Scientist: The target is a bactofilin family protein from Marinilabiliaceae, and the binder is a 94-residue miniprotein.
Target sequence: MKNAEIESRLPNMIGPGTKIVGNIETNGDIRIDGNIEGNINSKGKVVVGNNGFVKGEIICSNAEISGTVSGKMAITELLSLKASSKVNGDIKSGKLSIEPGALFSGTCAMGNQAPSGAQVAAGASAEAAKKN
Starting binder sequence: SSLKALLAKLRGELKGYSEEEKEEMILLGEANYNAQKQKFKGMSKEEARKYAKKQIDKYEEKLKSPEEYKGYSKAFIKFQKEVIKELLKEKLSQ

Structure prediction before any mutation:
């Protein structure tokens, strides 16, 4: 499954046994089952698999964490912490979904914590109503 | 258990938030407690005292910076400080 036909159904994938020290930038989704030390900046979804490890920053629209993240996460929409996840560090997200069993240490900011100049005002009525 | 009491206190500081937001923060609080409990389990009493002091000093410093921590973020930092205090107390009583 690692040839040209995979490109039509597959975002970026970092498999087990791969270690990257450095930054990743992508317009698409990325799944991490390996070891990343550095920053991940995606315009799409970041998935950290059960055996995935990230030390550094994750910046993306949506994230699903089943593995280990140590550092900062800036997620504009939904951060999902699955039951096997272990997160140490600072979280900023629009929404947070947590399965029982997840482990977390650090700080958290949710809701109206979108970046300055974001379209929070366009969606703010829903977020403001939830806060009120 | 003391977790139930700590989570009740956290929930009381989240007035004005939706029930969905409160539930998310309660689940995050449980995740934090379990993570810290696991960490304390592997420590000696001396290691636990040093760790707890370092964590509490860190949280108290964060609480002095209100512009960085608003609303429920401040409540969650206070919760984490109390978690450390409770787990140290349990560790030292073993």
Structures and outcomes alike are computed here: each result is a predicted change in binding, not one measured in the lab. The first step is L28K, which puts a positively charged lysine in place of a greasy leucine in the binder's helix 2. How does it fare against the parent, meaning the best design so far?

Colleague: L28K is predicted to be very harmful, so the starting design stays the parent. There, the binder's Leu28 packs against Ile98, Phe104 and Cys108 of the target. The model finds no reliable placement for Lys28, so its new contacts are unknown. A likely reason is that a charged side chain is a poor substitute among such nonpolar neighbors.

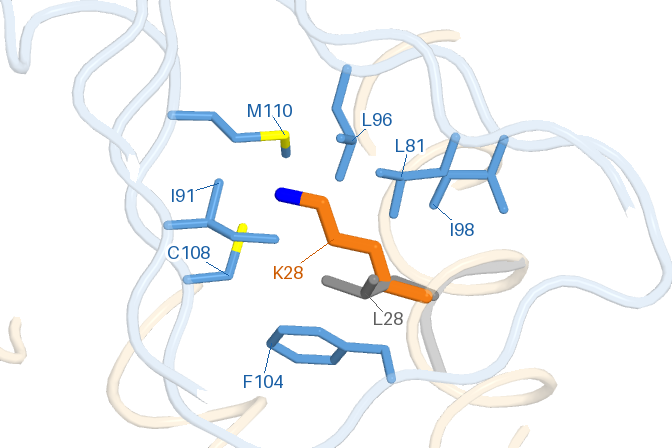
L28K laid onto the parent's pose, with the old side chain gray, the new one orange and target residues including Ile98, Phe104 and Cys108 blue. Throughout, dashed lines are the polar contacts of just the one model drawn; some don't hold up in repeat predictions, and the text doesn't count them.

Scientist: The next step is at the same position, with arginine instead: L28R. It is also positively charged, but longer and with a flatter, broader end.

Colleague: It is a far poorer predicted binder than the parent, which stays as it is. The same leucine contacts with Ile98, Phe104 and Cys108 are at stake, and again the model can't settle on a pose. The probable cause is the one suggested for lysine: charge where the target offers a greasy surface.

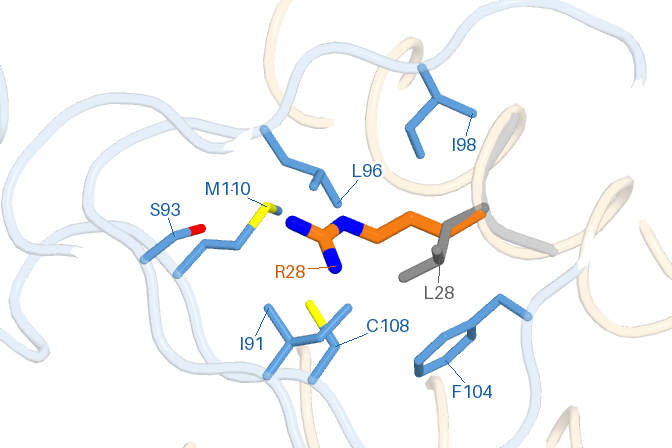
L28R laid onto the parent's pose, near target residues including Ile98, Phe104 and Cys108.

Scientist: Now helix 4 of the binder. Q80R trades a neutral, polar glutamine for a longer, charged arginine.

Colleague: Predicted binding is greatly reduced, and the swap is dropped. In the parent, the side chain of Gln80 hydrogen-bonds to the backbone of the target's Gly106. What Arg80 does instead is unclear, since its modelled position isn't trustworthy. Arginine can hydrogen-bond too, so the trouble may lie in its extra length and charge.

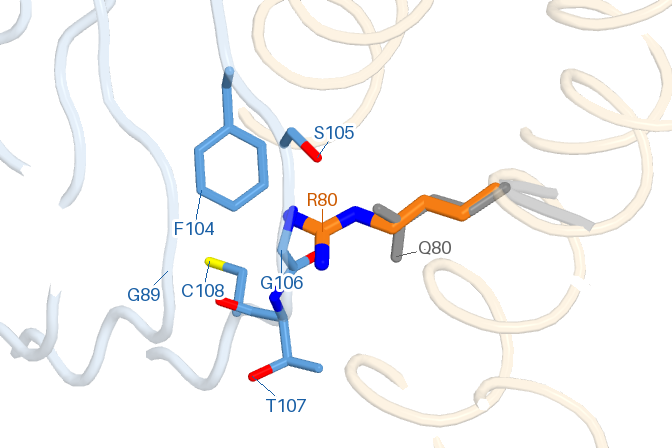
Q80R laid onto the parent's pose, near target residues including Ser105, Gly106 and Thr107.

Scientist: Then K62F, in helix 3. A flexible, charged lysine becomes a bulky aromatic phenylalanine.

Colleague: This one is predicted to be strongly harmful, and the parent is unchanged. Lys62 rests against the target's Thr107. For Phe62 there is no dependable pose to compare. Perhaps a large greasy ring gains little beside a small, polar threonine, though the contacts can't confirm that.

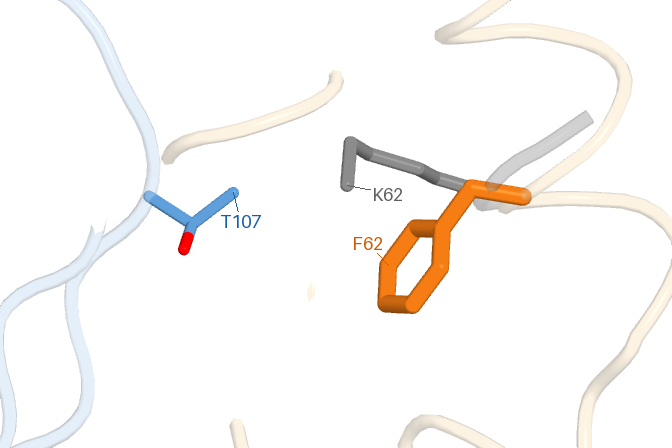
K62F laid onto the parent's pose, beside the target's Thr107.

Scientist: The next step makes two swaps at once, L28F/Y72E. Leucine 28 in helix 2 becomes a larger, aromatic phenylalanine, while a tyrosine in helix 4 becomes a negatively charged glutamate.

Colleague: The pair is a poorer predicted binder, and neither swap is kept. In the parent, Leu28 has its contacts with Ile98, Phe104 and Cys108. Tyr72 packs on the target's Ala109 and Met110, and its side chain hydrogen-bonds to the backbone of Met110. The model is unsure where either replacement goes. The ring may be too big for the leucine's place, or the glutamate may be the problem; this step can't separate them.

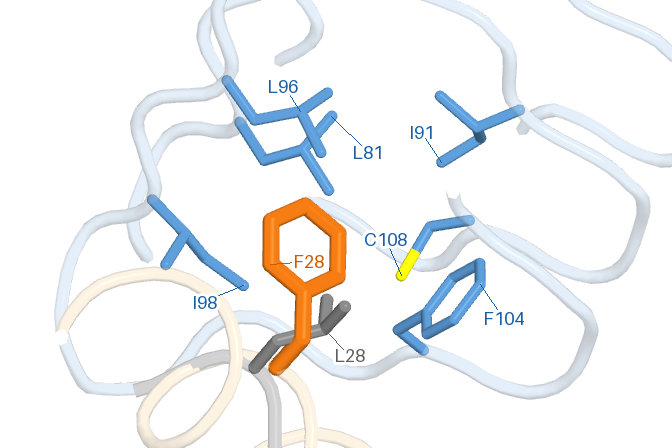
The L28F swap from this step, near target residues including Ile98, Phe104 and Cys108.

Scientist: Back to helix 2 for A35S. Alanine becomes serine, nearly the same size but with a hydroxyl group.

Colleague: Predicted binding is improved, so A35S is carried forward and the design that has it becomes the parent. Residue 35 packs on the target's Leu103 before and after. The binder as a whole settles a little differently: the side chain of Glu24 now hydrogen-bonds to the backbone of Ile98, while Glu20 loses its salt bridge with Lys95. The new hydrogen bond may be part of the gain, but the serine's own contact hardly explains it.

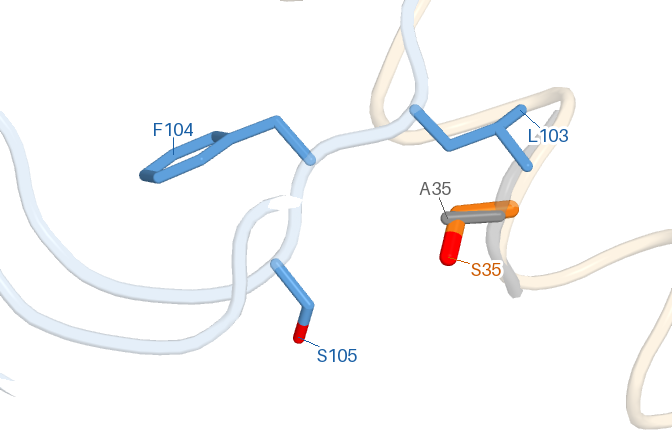
A35S, near the target's Leu103, Phe104 and Ser105.

Scientist: On top of that parent comes another pair, L27K/E60I. Leucine 27 in helix 2 becomes lysine, and glutamate 60 in helix 3 becomes the greasy isoleucine.

Colleague: Together they are predicted to be helpful. Both are kept, and the parent now carries A35S/L27K/E60I. Leu27 packs on the target's Ile98, and Lys27 does so too, probably because lysine has a long carbon chain beneath its charge. Residue 60 has no lasting contact with the target in either form.

Scientist: So which of the two earns the gain?

Colleague: That stays open, because neither is tested alone.

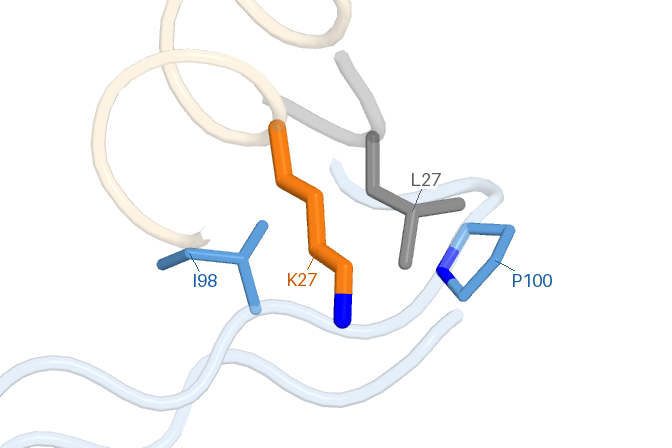
The L27K swap from this step, near the target's Ile98 and Pro100.

Scientist: Another double swap in helix 2 follows, M25F/N32Y. Both positions receive large aromatic side chains, one replacing a flexible methionine and the other a small, polar asparagine.

Colleague: The pair is a much poorer predicted binder, and the parent stands. There, Met25 packs on the target's Cys108 and Met110. Asn32 packs on Phe104, and its side chain hydrogen-bonds to that residue's backbone. No convincing pose emerges for either aromatic. Bulk is a plausible culprit, but the blame can't be divided between the two positions here.

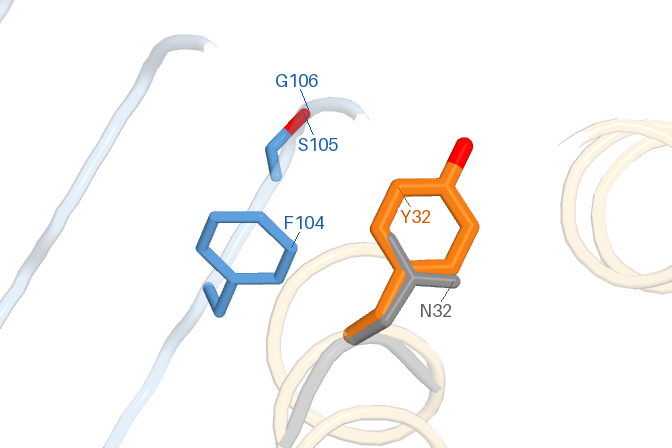
The N32Y swap from this step laid onto the parent's pose, near the target's Phe104, Ser105 and Gly106.

Scientist: Still in helix 2, E21V swaps a charged glutamate for a shorter, greasy valine.

Colleague: Predicted binding drops sharply, and the swap is left behind. In the parent, Glu21 lies against the target's Met110. Val21 has no well-defined placement in the model. Being shorter, it may not reach Met110 as well, but one lost contact seems a thin explanation for so large a drop.

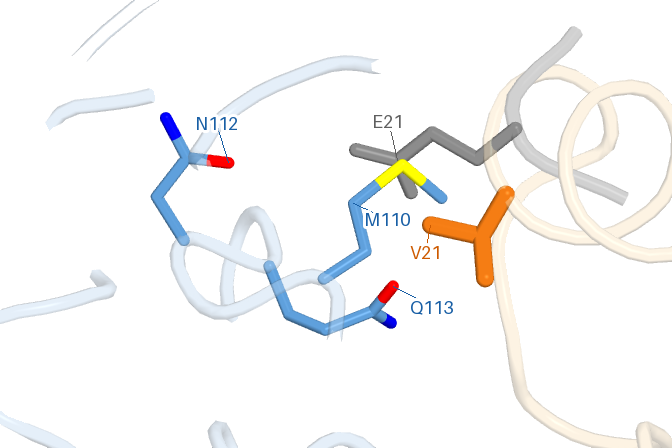
E21V laid onto the parent's pose, near the target's Met110, Asn112 and Gln113.

Scientist: Position 72 in helix 4 comes up again, this time alone. Y72Q replaces the aromatic tyrosine with a smaller, neutral and polar glutamine.

Colleague: Predicted binding is essentially unchanged, so the parent keeps its tyrosine. In the current parent, Tyr72 packs on Asp90, Lys92, Thr107 and Cys108 of the target. Gln72 only grazes Cys108, Ala109 and Gln113. Losing that much contact at no predicted cost suggests that the tyrosine's packing contributes little.

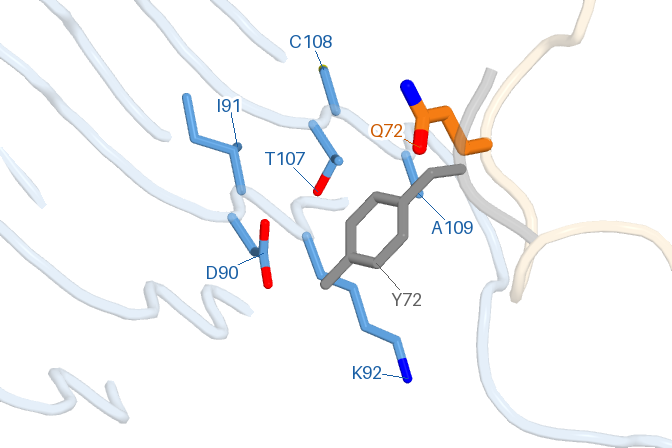
Y72Q, near target residues including Asp90, Lys92, Thr107 and Cys108.

Scientist: Next is Q80L, back at glutamine 80 in helix 4. Leucine is similar in size but has no polar group.

Colleague: It is predicted to be harmful, and glutamine stays. Gln80 packs on the target's Gly106 and uses its side chain to hydrogen-bond to that residue's backbone. Leu80 packs on Thr107 instead. A leucine side chain can't hydrogen-bond, so the loss of that bond is the likely reason.

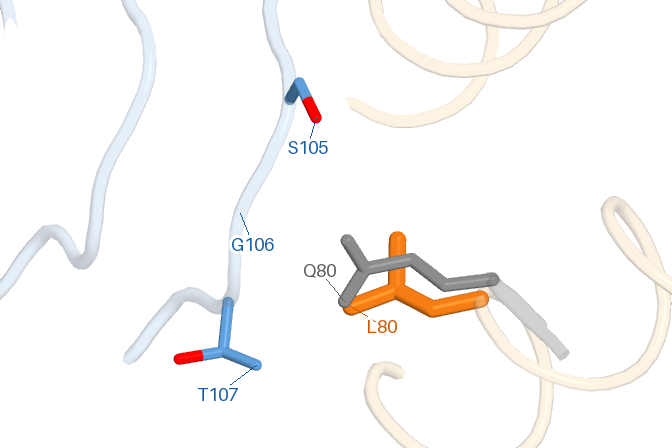
Q80L, near the target's Ser105, Gly106 and Thr107.

Scientist: N32F tests an aromatic at position 32 by itself. Here the small, polar asparagine becomes phenylalanine.

Colleague: Predicted binding is again much reduced, this time with no second swap to share the blame. Phe32 still packs on the target's Phe104 and adds Ser105, but the asparagine's hydrogen bond to the backbone of Phe104 is gone. The pose also shifts: Glu24 picks up packing on Ser97, and Tyr72 loses Cys108. Extra greasy contact apparently doesn't make up for the missing polar group. The parent remains as it was.

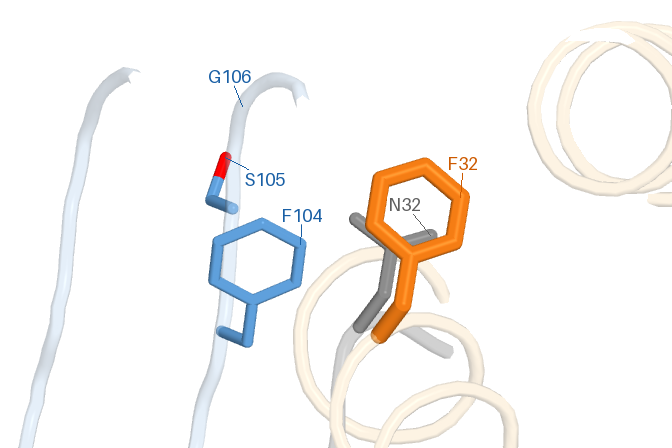
N32F, near the target's Phe104, Ser105 and Gly106.

Scientist: Then comes G16Y/M25L. A loop glycine, which has no side chain, becomes a large tyrosine, and methionine 25 in helix 2 becomes the shorter, branched leucine.

Colleague: The combination is a poorer predicted binder, and the parent doesn't change. Gly16 has no steady contact with the target, and Tyr16 gains only a faint touch on Pro115. Met25 packs on Cys108 and Met110, whereas Leu25 has just a slight contact with Leu96 as the pose shifts. The lost methionine packing may matter, but with both swaps made together that remains a guess.

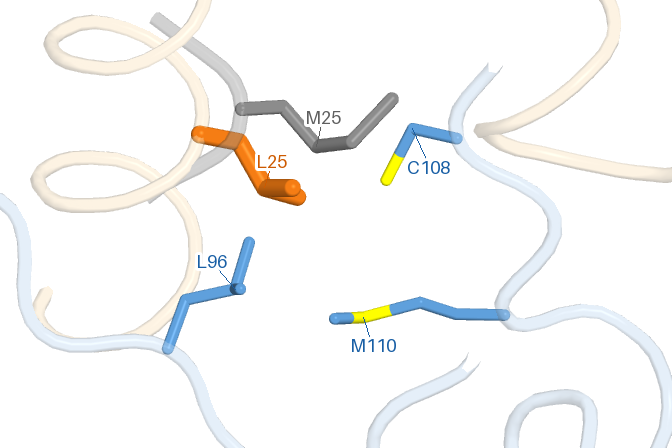
The M25L swap from this step, near the target's Leu96, Cys108 and Met110.

Scientist: Q38H is also in helix 2. Glutamine gives way to histidine, which carries a compact ring.

Colleague: Predicted binding is reduced, and the swap is not kept. Gln38 packs on the target's Leu103, and His38 makes no lasting contact at all. Losing that packing is the simplest explanation, since histidine's stiffer side chain may not be able to follow the same surface.

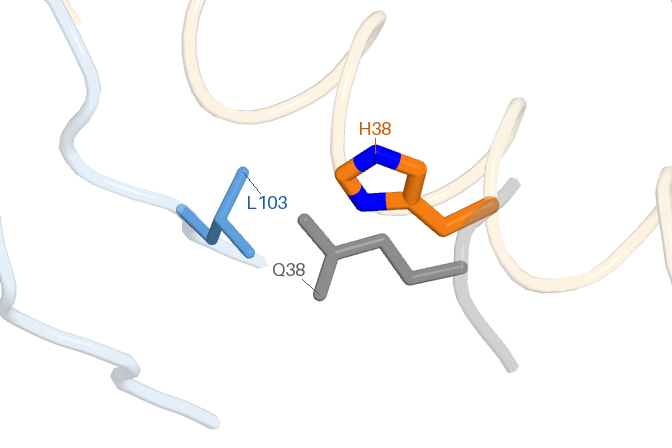
Q38H, beside the target's Leu103.

Scientist: Position 28 returns with a gentler change, L28V. Valine is greasy like leucine, only smaller.

Colleague: Even so, it is predicted to be very harmful, and leucine stays. In this parent, Leu28 packs on Ile91, Ile98, Phe104 and Cys108 of the target. Val28 keeps Ile98 and Phe104 and adds Leu96, but loses Ile91 and Cys108. Elsewhere, Glu21 lets go of Met110 and Ala31 of Ala102, while Lys39 gains hydrogen bonds to Asn88 and Ser105. The smaller side chain probably fills the space less well.

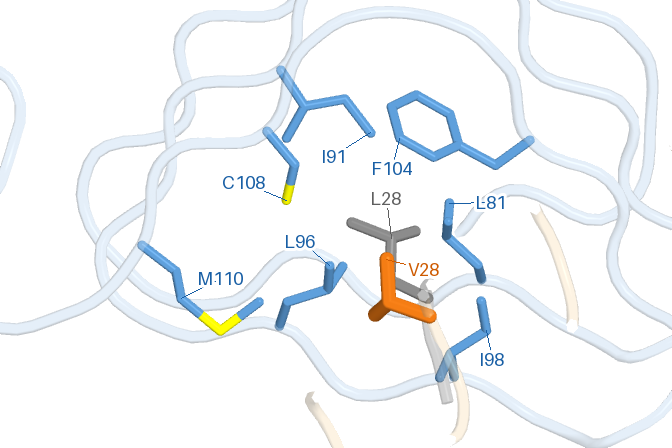
L28V, near target residues including Ile91, Ile98, Phe104 and Cys108.

Scientist: At position 72 there is now Y72N. Asparagine is polar like glutamine, but shorter still.

Colleague: This is a better predicted binder than the parent, so Y72N is carried forward. The tyrosine's packing on Asp90, Lys92, Thr107 and Cys108 disappears, and Asn72 has no steady contact of its own. Meanwhile the side chain of Tyr17, in a loop of the binder, gains a hydrogen bond to the backbone of the target's Met110. That bond may help, but the contacts don't fully account for the gain.

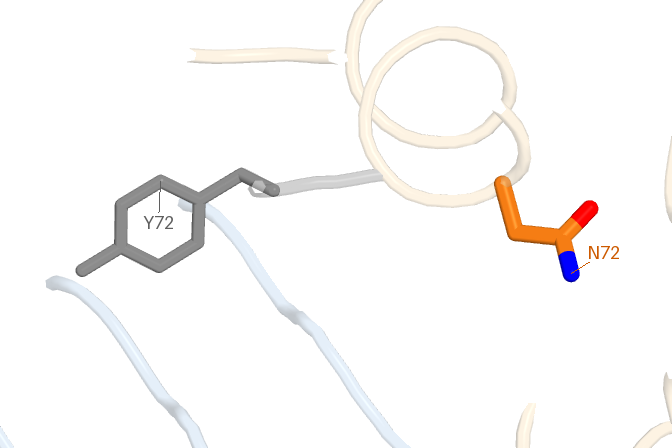
Y72N, with the old binder laid onto the new pose and no target residue close enough to be drawn.

Scientist: With that as the parent, the next step is E24F/Q38E, both in helix 2. A charged glutamate becomes an aromatic phenylalanine, and a neutral glutamine becomes a charged glutamate.

Colleague: Predicted binding falls steeply, and the parent keeps both original residues. Glu24 packs on the target's Leu96, and its side chain hydrogen-bonds to the backbone of Ile98. Phe24 packs on Lys95, Leu96 and Met110 but can't form that bond. Glu38 has only a weak hold on Leu103, where Gln38 packs properly. Tyr17 also loses its contacts with Met110, even as Glu20 regains a salt bridge with Lys95 and Asn72 hydrogen-bonds to the backbone of Met110. The missing bond at 24 may weigh heavily, but the pair doesn't isolate it.

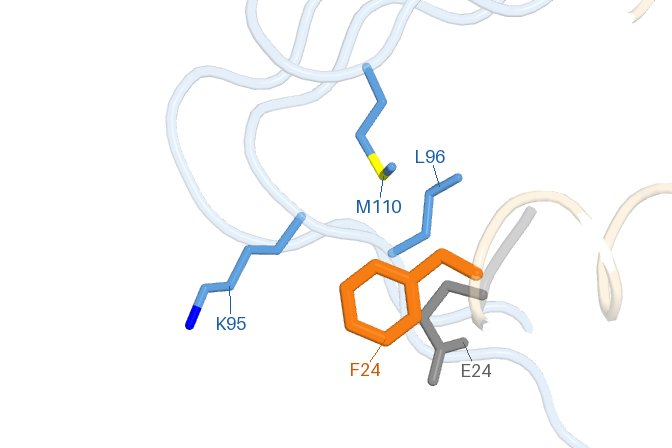
The E24F swap from this step, with the old binder laid onto the new pose, near the target's Lys95, Leu96 and Met110.

Scientist: Which design is the overall best, then?

Colleague: The one from the Y72N step, which carries A35S/L27K/E60I/Y72N. It is predicted to bind far better than the starting design, and its computed interface is a confident one.
Final binder sequence: SSLKALLAKLRGELKGYSEEEKEEMIKLGEANYNSQKQKFKGMSKEEARKYAKKQIDKYIEKLKSPEEYKGNSKAFIKFQKEVIKELLKEKLSQ

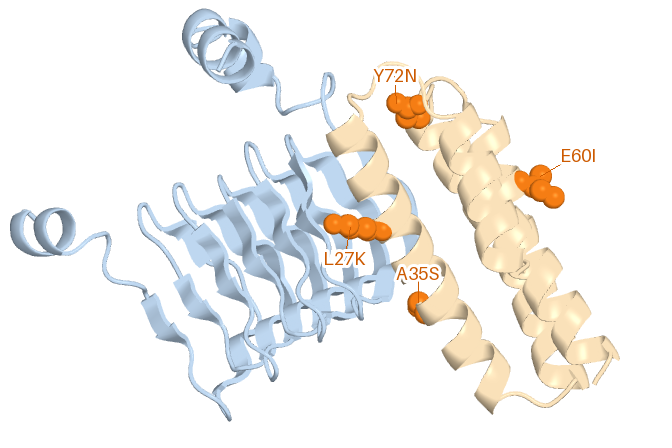
The whole final complex, with the target pale blue, the binder pale orange and the side chains that differ from the start shown as orange spheres.

Scientist: What does this target want from a binder?

Colleague: The predictions favor a greasy center with polar side chains around it that reach the target's backbone. Leucine at 28 is the clearest case. It sits among Ile98, Phe104 and Cys108, and lysine, arginine and valine each do far worse alone. Phenylalanine also does worse, though only alongside Y72E. So the place seems to want a greasy side chain of leucine's size, without charge.

Scientist: And the polar positions?

Colleague: Asparagine at 32 and glutamine at 80 bond to the backbones of Phe104 and Gly106. Phenylalanine at 32 is strongly disfavored, and at 80 both leucine and arginine lose out, so a neutral, polar side chain looks best at each. The predictions also favor keeping Glu21 over valine, Lys62 over phenylalanine and Gln38 over histidine. Met25 and Glu24 make good contacts too, but their replacements are tried only in pairs, so the case for them is weaker.

Scientist: Where is there room to change?

Colleague: Serine is favored over alanine at 35. Lysine at 27 is acceptable at least together with isoleucine at 60. At 72 the tyrosine is dispensable: glutamine makes no difference and asparagine is better, while glutamate is tried only with L28F. What to avoid, on these predictions, is charge or a poor fit at 28, a bulky aromatic at 32, and giving up a side chain's bond to the target's backbone just to gain greasy contact.